Engineer: The target is a zinc finger CDGSH-type domain-containing protein from Bacteroidota: MSKTKLTINDNGSVKIEGDFEIVDKQGNAYGLQGRTVLSICRCGLSNNKPFCDGSHRGHFEHEAVAFDLPPKKV

The starting binder is an antibody Fv: VH: QVQLQQWGAGLLKPSETLSLTCAVYGGFSSKDYWSWIRQPPGKGLEWIGEINRSGSTNYNPSLKSRVTMSVDTSKNQFSLKVSSVTAADTAVYFCARDNYKLLSSAVWGKGTTVTVSS VL: QSVLTQPPSASGTPGQRVSISCSGSSSLIELSLVWWYQQLPGTAPKLLIFKNNQRPSGVPDRFSGSKSGTSASLAISGLRSEDEADYYCAAYDVNDESEVFGTGTKVTVL

Folding the sequences together gives this model.
Amino acid sequence: MSKTKLTINDNGSVKIEGDFEIVDKQGNAYGLQGRTVLSICRCGLSNNKPFCDGSHRGHFEHEAVAFDLPPKKV
Amino acid sequence: QVQLQQWGAGLLKPSETLSLTCAVYGGFSSKDYWSWIRQPPGKGLEWIGEINRSGSTNYNPSLKSRVTMSVDTSKNQFSLKVSSVTAADTAVYFCARDNYKLLSSAVWGKGTTVTVSS
Amino acid sequence: QSVLTQPPSASGTPGQRVSISCSGSSSLIELSLVWWYQQLPGTAPKLLIFKNNQRPSGVPDRFSGSKSGTSASLAISGLRSEDEADYYCAAYDVNDESEVFGTGTKVTVL
């Protein structure tokens, strides 16, 4: 069983690879039509939200460098 | 407006490293991407990759293992290196400004012919 | 490797309409945006259409683009002798963060 992988791309989307479900606020699933690789918009400009259509290019800036969140308190 | 001037070695032997440079005149915006595209003789266009002013890159997956792009912000230049060349890398190489901004015009260099001897 | 497939050639007489198809994967066409370029012999390509159907300033309105499903189309109406060129579609693969150019179409004006 492989983990579902989310990759945060510089200046771009979140790429999701694996076995996953995407739901709206009411819990209704988006129809993925058997896709196991998808990209989610981060720029707010896609005409196919929440999915990436490439509209971020030239309009969105973020250098994605991984870091640790603060430790959880027990 | 933006203009591009490109140069580099035009004749290589197999296994050498191709190196090309493109100078940007008239604006080197941090939001633009700058691309290399190649065209083998009598064949179509192949996108090689893109780089922005901060050095962030995206490469053609089929070439990624051999391609490196870099930027020199002090000279407003960006560069392409392709390692381990073969005759299949013989092409005209163009640099270009990414034309994905709504109001931007596409700008292409004039091309540099690179021949890899067999 | 992602591919955008175009017919190798298309032809028409002056005044006719010529259409060029561009077929590819869902991540290249259906979920993404399509560009079109014109390349005259011995020159660098020139942008004709961006974001499926938009024209840059200076491109005549006889050039139009459209997209349906996994296919995009460039139409040239009122064909002129100066339209004889190679035409390429291009798209950004939303899953691979890469651009792909189409295989190219030579348009001949008869």

Where do they meet?

Analyst: Mainly along the target loop from Cys52 to His59, with further contacts around Asn9 to Lys15 and Arg35 to Ser39. I label binder residues heavy or light and leave target residues unlabelled; numbering is sequential along each chain. Arg57 forms salt bridges with heavy Glu50 and heavy Asp98, light Glu30 pairs with Arg35, and CDR-L3 spans both the loop and nearby strands. All structures and binding outcomes here are computed, not measured.

Engineer: For the first step, does heavy Lys101Asn + light Asn95Ile hurt binding?

Analyst: No, predicted binding is essentially unchanged. In CDR-H3, heavy Lys101 only grazes Gly58 and His59, whereas asparagine hydrogen-bonds to the Arg57 backbone and rests against His59. In CDR-L3, light Ile95 keeps the Val37 contact and adds Leu38, but gives up hydrogen bonds to Lys15 and Ser39. Gains and losses may cancel, and neither mutation is kept.

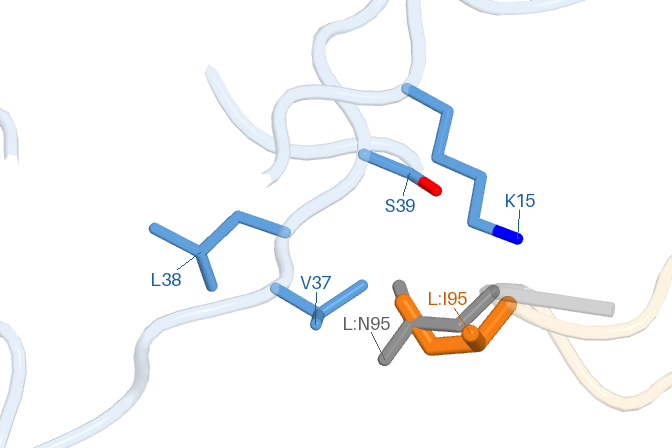
Light Asn95Ile near Lys15, Val37, Leu38 and Ser39, with the old side chain gray, the new one orange and target residues blue. Throughout, dashed lines are the polar contacts of just the one model drawn; the description keeps to bonds found in a majority of the models.

Engineer: Is light Leu33Ile an upgrade over the running best?

Analyst: No, it's a predicted downgrade. Either side chain at this CDR-L1 position just brushes Asp53 and Ser55. Elsewhere, light Tyr92 loses its hydrogen bond to His56, but that also happens in the neutral first step, so the contacts offer little explanation.

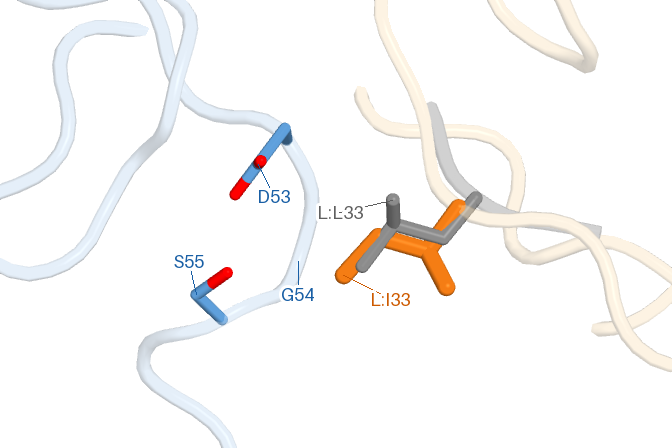
Light Leu33Ile beside Asp53, Gly54 and Ser55.

Engineer: Is binding preserved in the light Leu31Phe variant?

Analyst: No, it's predicted to fall sharply. Light Leu31, in CDR-L1, sits at the edge of contact with Arg35, Asn48, Cys52 and Asp53. The variant cannot be placed reliably, so its contacts are unknown; a rigid aromatic ring may be too large for that space.

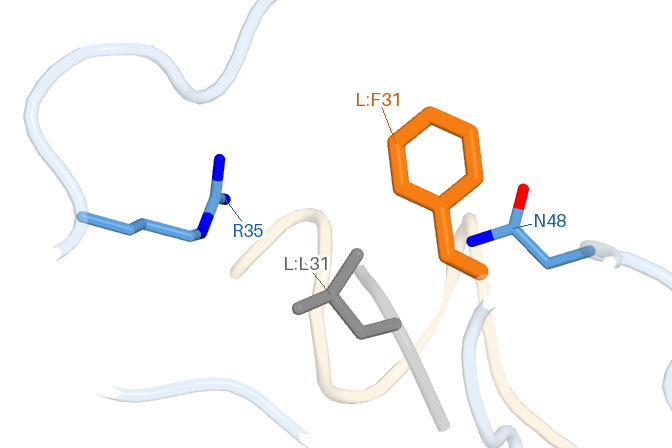
Light Leu31Phe near Arg35 and Asn48.

Engineer: Does light Ser32Thr + light Glu97Pro compromise binding?

Analyst: Yes, it compromises predicted binding. Beforehand, light Ser32 skims Asp53 and light Glu97 lies against Asn9; afterwards, the pose is uncertain. Proline could constrain CDR-L3, or threonine's extra methyl could crowd CDR-L1, but neither can be singled out.

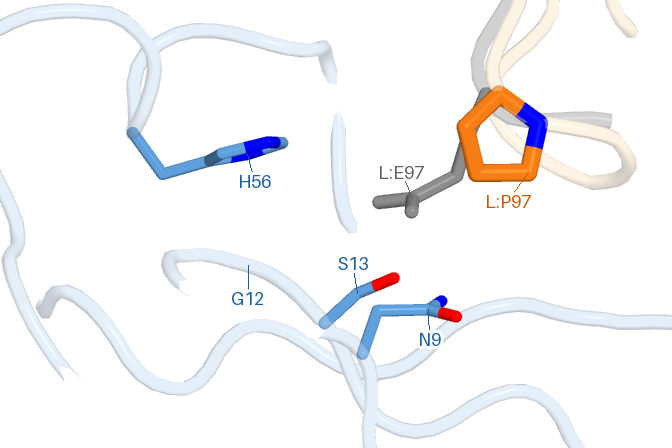
Light Glu97Pro with Asn9, Gly12, Ser13 and His56.

Engineer: Does light Glu99Asp hurt binding?

Analyst: No, it's predicted to help. The CDR-L3 glutamate hardly engages Arg57, while aspartate forms a salt bridge with it. Heavy Lys101 also settles against His59. Since the charge is unchanged, the shorter side chain probably positions its carboxylate better for the arginine. This becomes the running best.

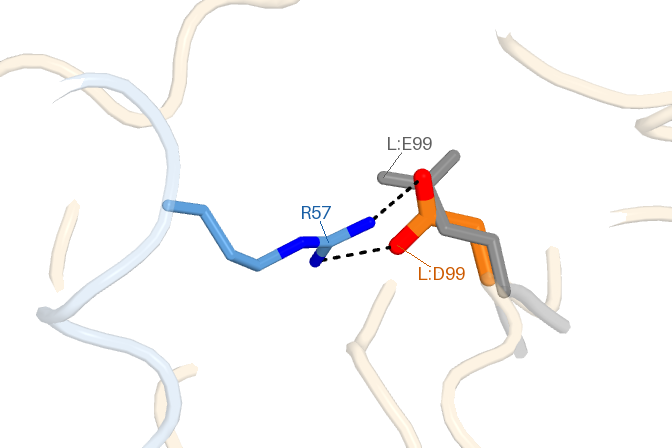
Light Glu99Asp beside Arg57.

Engineer: Is light Tyr92Phe an upgrade over that design?

Analyst: No, it's a sideways move in the predictions, and isn't kept. This CDR-L3 ring still lies against Gly54, His56 and Arg57, though without the hydroxyl it cannot hydrogen-bond to His56. The ring seems to matter more, although new hydrogen bonds from heavy Ser30 to Glu61 and light Glu97 to Ser13 may compensate.

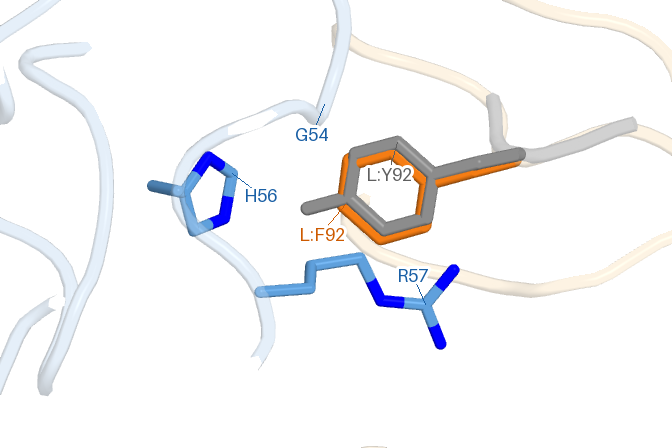
Light Tyr92Phe with Gly54, His56 and Arg57.

Engineer: Is binding preserved when light Leu33Ile is made on this running best?

Analyst: No, predicted binding is greatly reduced. The faint contact with Asp53 remains and the one with Ser55 goes. CDR-H3 contacts shift too: heavy Tyr100 loses its hydrogen bond to Arg57, while heavy Asp98 regains a salt bridge that the running best lacks. Isoleucine branches closer to the backbone, which might disturb neighbouring loops.

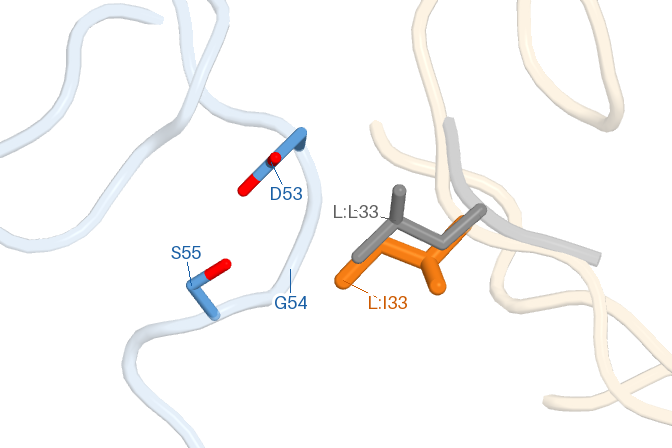
Light Leu33Ile near Asp53, Gly54 and Ser55.

Engineer: Does light Leu31Phe + light Leu33Ile compromise binding?

Analyst: Yes, severely, according to the prediction. The leucines' glancing contacts around Asp53 give way to a complex with no dependable pose. Each mutation is unfavourable alone, and nothing suggests that one rescues the other.

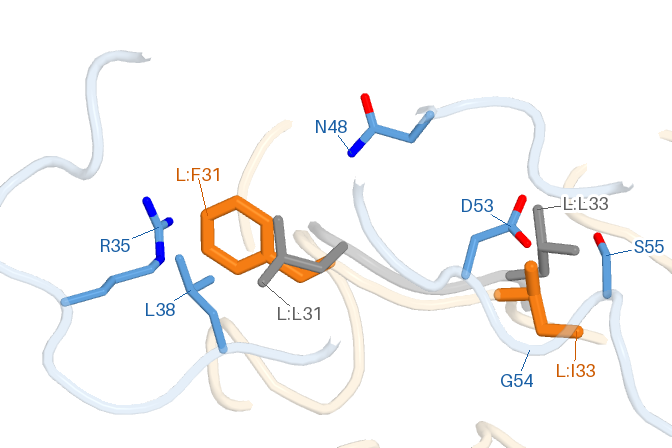
Light Leu31Phe + light Leu33Ile, laid onto the earlier design's pose, near Arg35, Asn48, Asp53 and Ser55.

Engineer: Does heavy Ser54Arg hurt binding?

Analyst: Yes, it hurts predicted binding. The CDR-H2 serine has no stable contact, while arginine forms a salt bridge with Asp10 and leans on Glu63. That suits an acidic patch, but the losses elsewhere include heavy Tyr33's hydrogen bond to Asn11 and light Glu30's salt bridge to Arg35. Accommodating the long side chain may shift the wider interface.

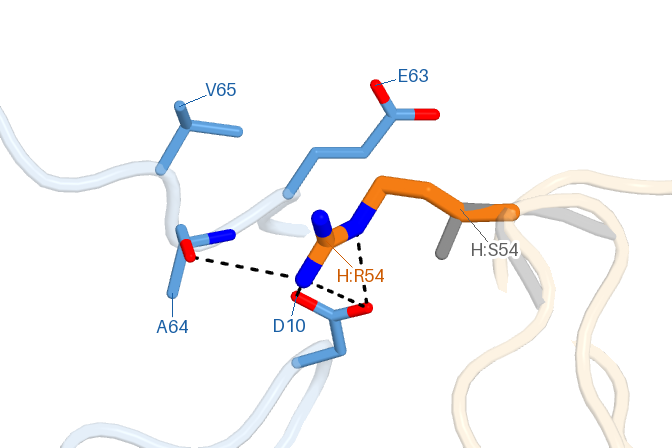
Heavy Ser54Arg near Asp10, Glu63 and Ala64, with the old binder laid onto the new pose.

Engineer: Is light Leu31Phe an upgrade now that light Asp99 is present?

Analyst: No, it's a large predicted downgrade. Leucine's marginal contacts, including Arg35 and Asn48, are again replaced by an unreliable pose. The repeat suggests that phenylalanine fits poorly in either background.

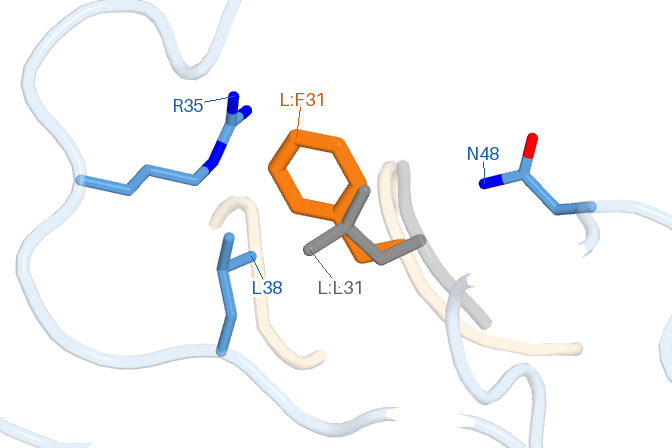
Light Leu31Phe, laid onto the earlier design's pose, near Arg35, Leu38 and Asn48.

Engineer: Is binding preserved in the light Val94Thr variant?

Analyst: No, modelled binding is reduced. Threonine retains valine's backbone hydrogen bond to Ser39 and its packing against Cys52 and Asp53. However, its CDR-L3 neighbours lose hydrogen bonds, light Asn95 to Ser39 and light Tyr92 to His56. Exchanging a methyl for a hydroxyl preserves shape, so the added polarity may be what unsettles the loop.

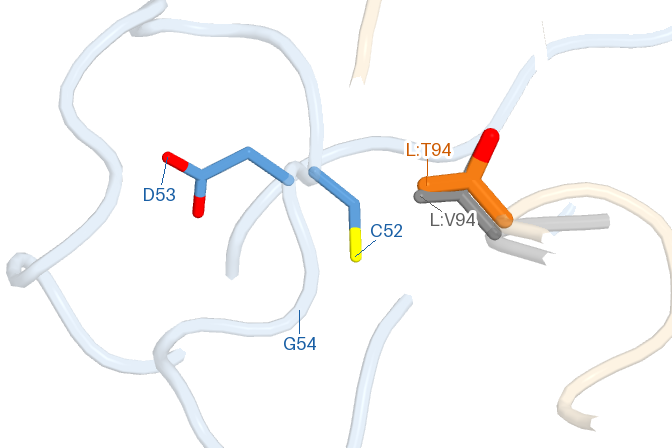
Light Val94Thr beside Cys52, Asp53 and Gly54.

Engineer: Does heavy Ser56Tyr compromise binding?

Analyst: No, it's predicted to match the running best, which stays as it is. In that design, this CDR-H2 serine only brushes Asp10 and Asn11. Tyrosine lies against Asp10 and hydrogen-bonds to its backbone, so there appears to be room for a ring but little benefit.

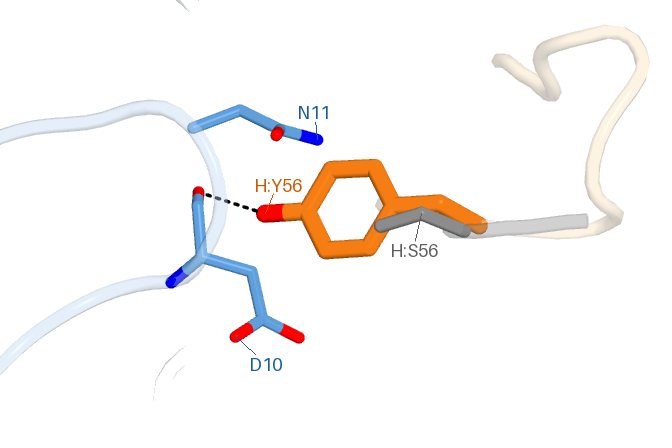
Heavy Ser56Tyr beside Asp10 and Asn11.

Engineer: Does heavy Ser54Arg + heavy Ser104Ala hurt binding?

Analyst: Yes, binding is expected to weaken. The arginine again reaches Asp10 and Glu63, and heavy Tyr33 again loses its bond to Asn11. Heavy position 104, in CDR-H3, makes no lasting contact as serine or alanine. The outcome resembles that of the arginine alone.

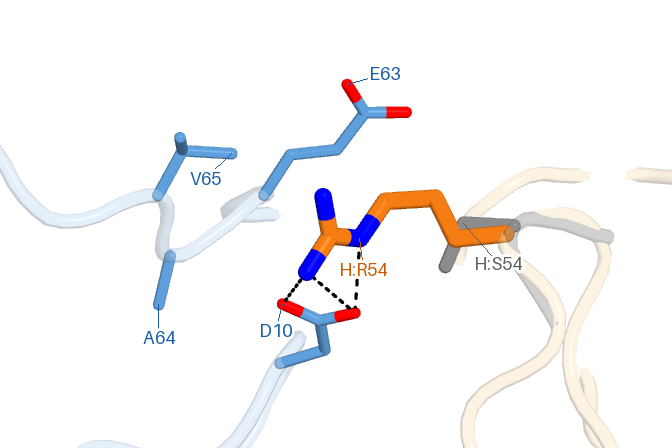
Heavy Ser54Arg with Asp10, Glu63 and Val65, the old binder overlaid on the new pose.

Engineer: Is heavy Ser54Arg + light Tyr92Phe an upgrade?

Analyst: No, it's a computed downgrade. The arginine adds a hydrogen bond to the Ala64 backbone alongside its Asp10 and Glu63 contacts. Light Phe92 keeps Gly54 and Arg57 but leaves His56, and the links from heavy Tyr33 to Asn11 and light Glu30 to Arg35 disappear. Given the single mutations, the arginine is the likelier cause.

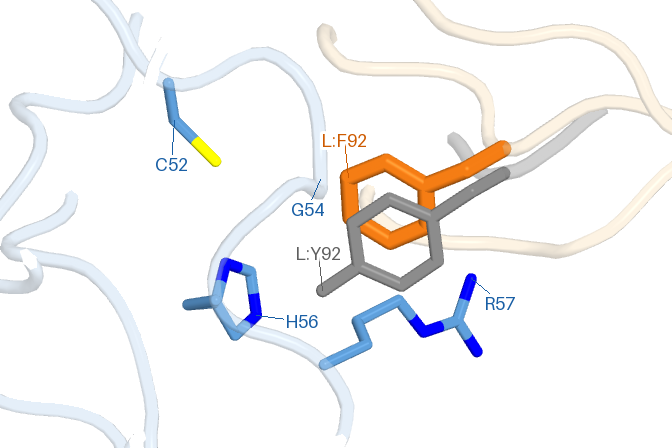
Light Tyr92Phe with Cys52, Gly54, His56 and Arg57.

Engineer: Is binding preserved with light Leu31Tyr + light Leu33Lys?

Analyst: No, predicted binding drops steeply. Both leucines sit at the fringe of Asp53, where a lysine might seem attractive, but no trustworthy pose emerges to show a salt bridge. Aromatic bulk, the new charge or both could disrupt CDR-L1.

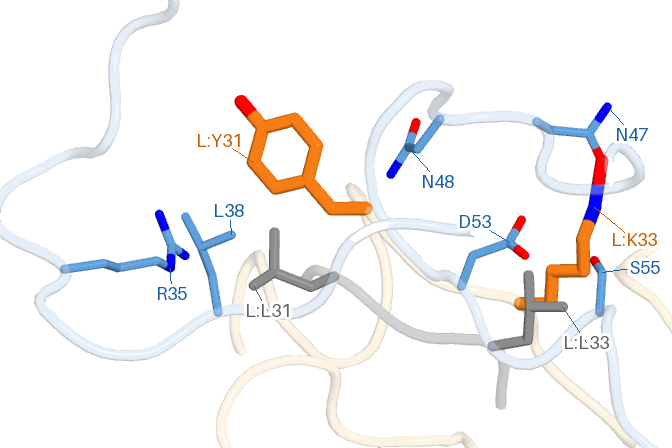
Light Leu31Tyr + light Leu33Lys near Arg35, Asn48, Asp53 and Ser55.

Engineer: Does heavy Asp98Phe + heavy Ala106Asp compromise binding?

Analyst: No, it's a large predicted improvement. Neither CDR-H3 position holds a steady target contact in the running best. Heavy Phe98 now packs against Arg57, while heavy Asp106 remains unengaged. Heavy Tyr100 trades its Arg57 contacts for His59, heavy Leu103 closes onto Ser55 and Arg57, and heavy Tyr33 loses its bond to Asn11, so that bond appears dispensable.

Arg57 already has acidic partners, so aromatic and aliphatic cover may serve it better than another carboxylate. Heavy Asp106 could also reshape the loop, and the credit cannot be divided. Both mutations join the running best.

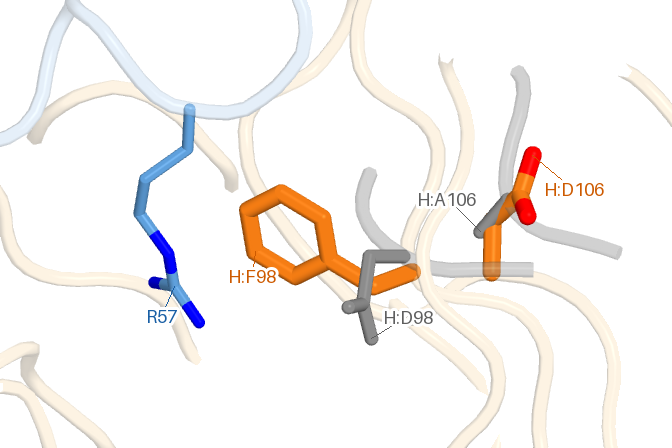
Heavy Asp98Phe + heavy Ala106Asp with Arg57.

Engineer: Does light Val94Trp + light Asp96Gln hurt binding?

Analyst: Yes, it's predicted to hurt badly. Tryptophan lies against Val37, Leu38 and Ser39, abandoning valine's packing with Cys52 and Asp53 and its backbone bond to Ser39. Light Asp96 only skims Lys15 in the running best, and glutamine holds no contact. Light Glu30's salt bridge to Arg35 also goes. The large ring may displace CDR-L3, though the lost charge could contribute.

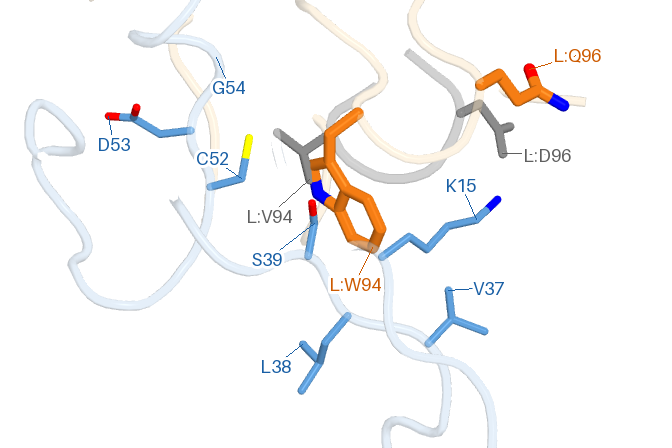
Light Val94Trp + light Asp96Gln near Lys15, Val37, Ser39, Cys52 and Asp53.

Engineer: Which design comes out best overall?

Analyst: The one carrying light Glu99Asp + heavy Asp98Phe + heavy Ala106Asp. It has a confidently modelled interface and is predicted to bind far better than the start: VH: QVQLQQWGAGLLKPSETLSLTCAVYGGFSSKDYWSWIRQPPGKGLEWIGEINRSGSTNYNPSLKSRVTMSVDTSKNQFSLKVSSVTAADTAVYFCARFNYKLLSSDVWGKGTTVTVSS VL: QSVLTQPPSASGTPGQRVSISCSGSSSLIELSLVWWYQQLPGTAPKLLIFKNNQRPSGVPDRFSGSKSGTSASLAISGLRSEDEADYYCAAYDVNDESDVFGTGTKVTVL

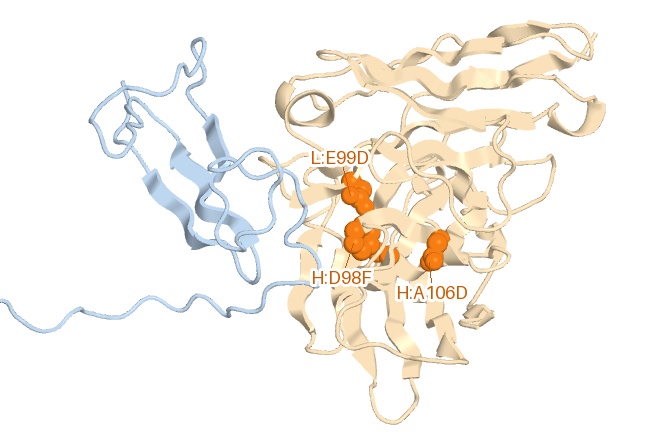
The whole final complex, with the target pale blue, the binder pale orange and side chains that differ from the start as orange spheres.

Engineer: What does this target want from a binder?

Analyst: The predictions favor surrounding Arg57 with both charge and packing: carboxylates from heavy Glu50 and light Asp99, rings at heavy 98 and light 92, and aliphatic heavy Leu103. Tyrosine or phenylalanine serves at light 92, while the evidence for heavy Phe98 comes only with heavy Asp106.

Around that centre, they favor small, nonpolar light Val94 against Cys52 and Asp53. The best design also sets heavy Tyr100 against Gly58 and His59, and offers polar partners further out: light Ser26 and light Glu30 for Arg35, light Asn95 for Ser39, and heavy Ser56 for Asn11.

They also favor keeping leucine at light 31 and light 33, slight as those contacts look. That means avoiding aromatics at the first and isoleucine at the second, along with a polar or probably a bulky residue at light 94, and arginine at heavy 54 despite its salt bridge.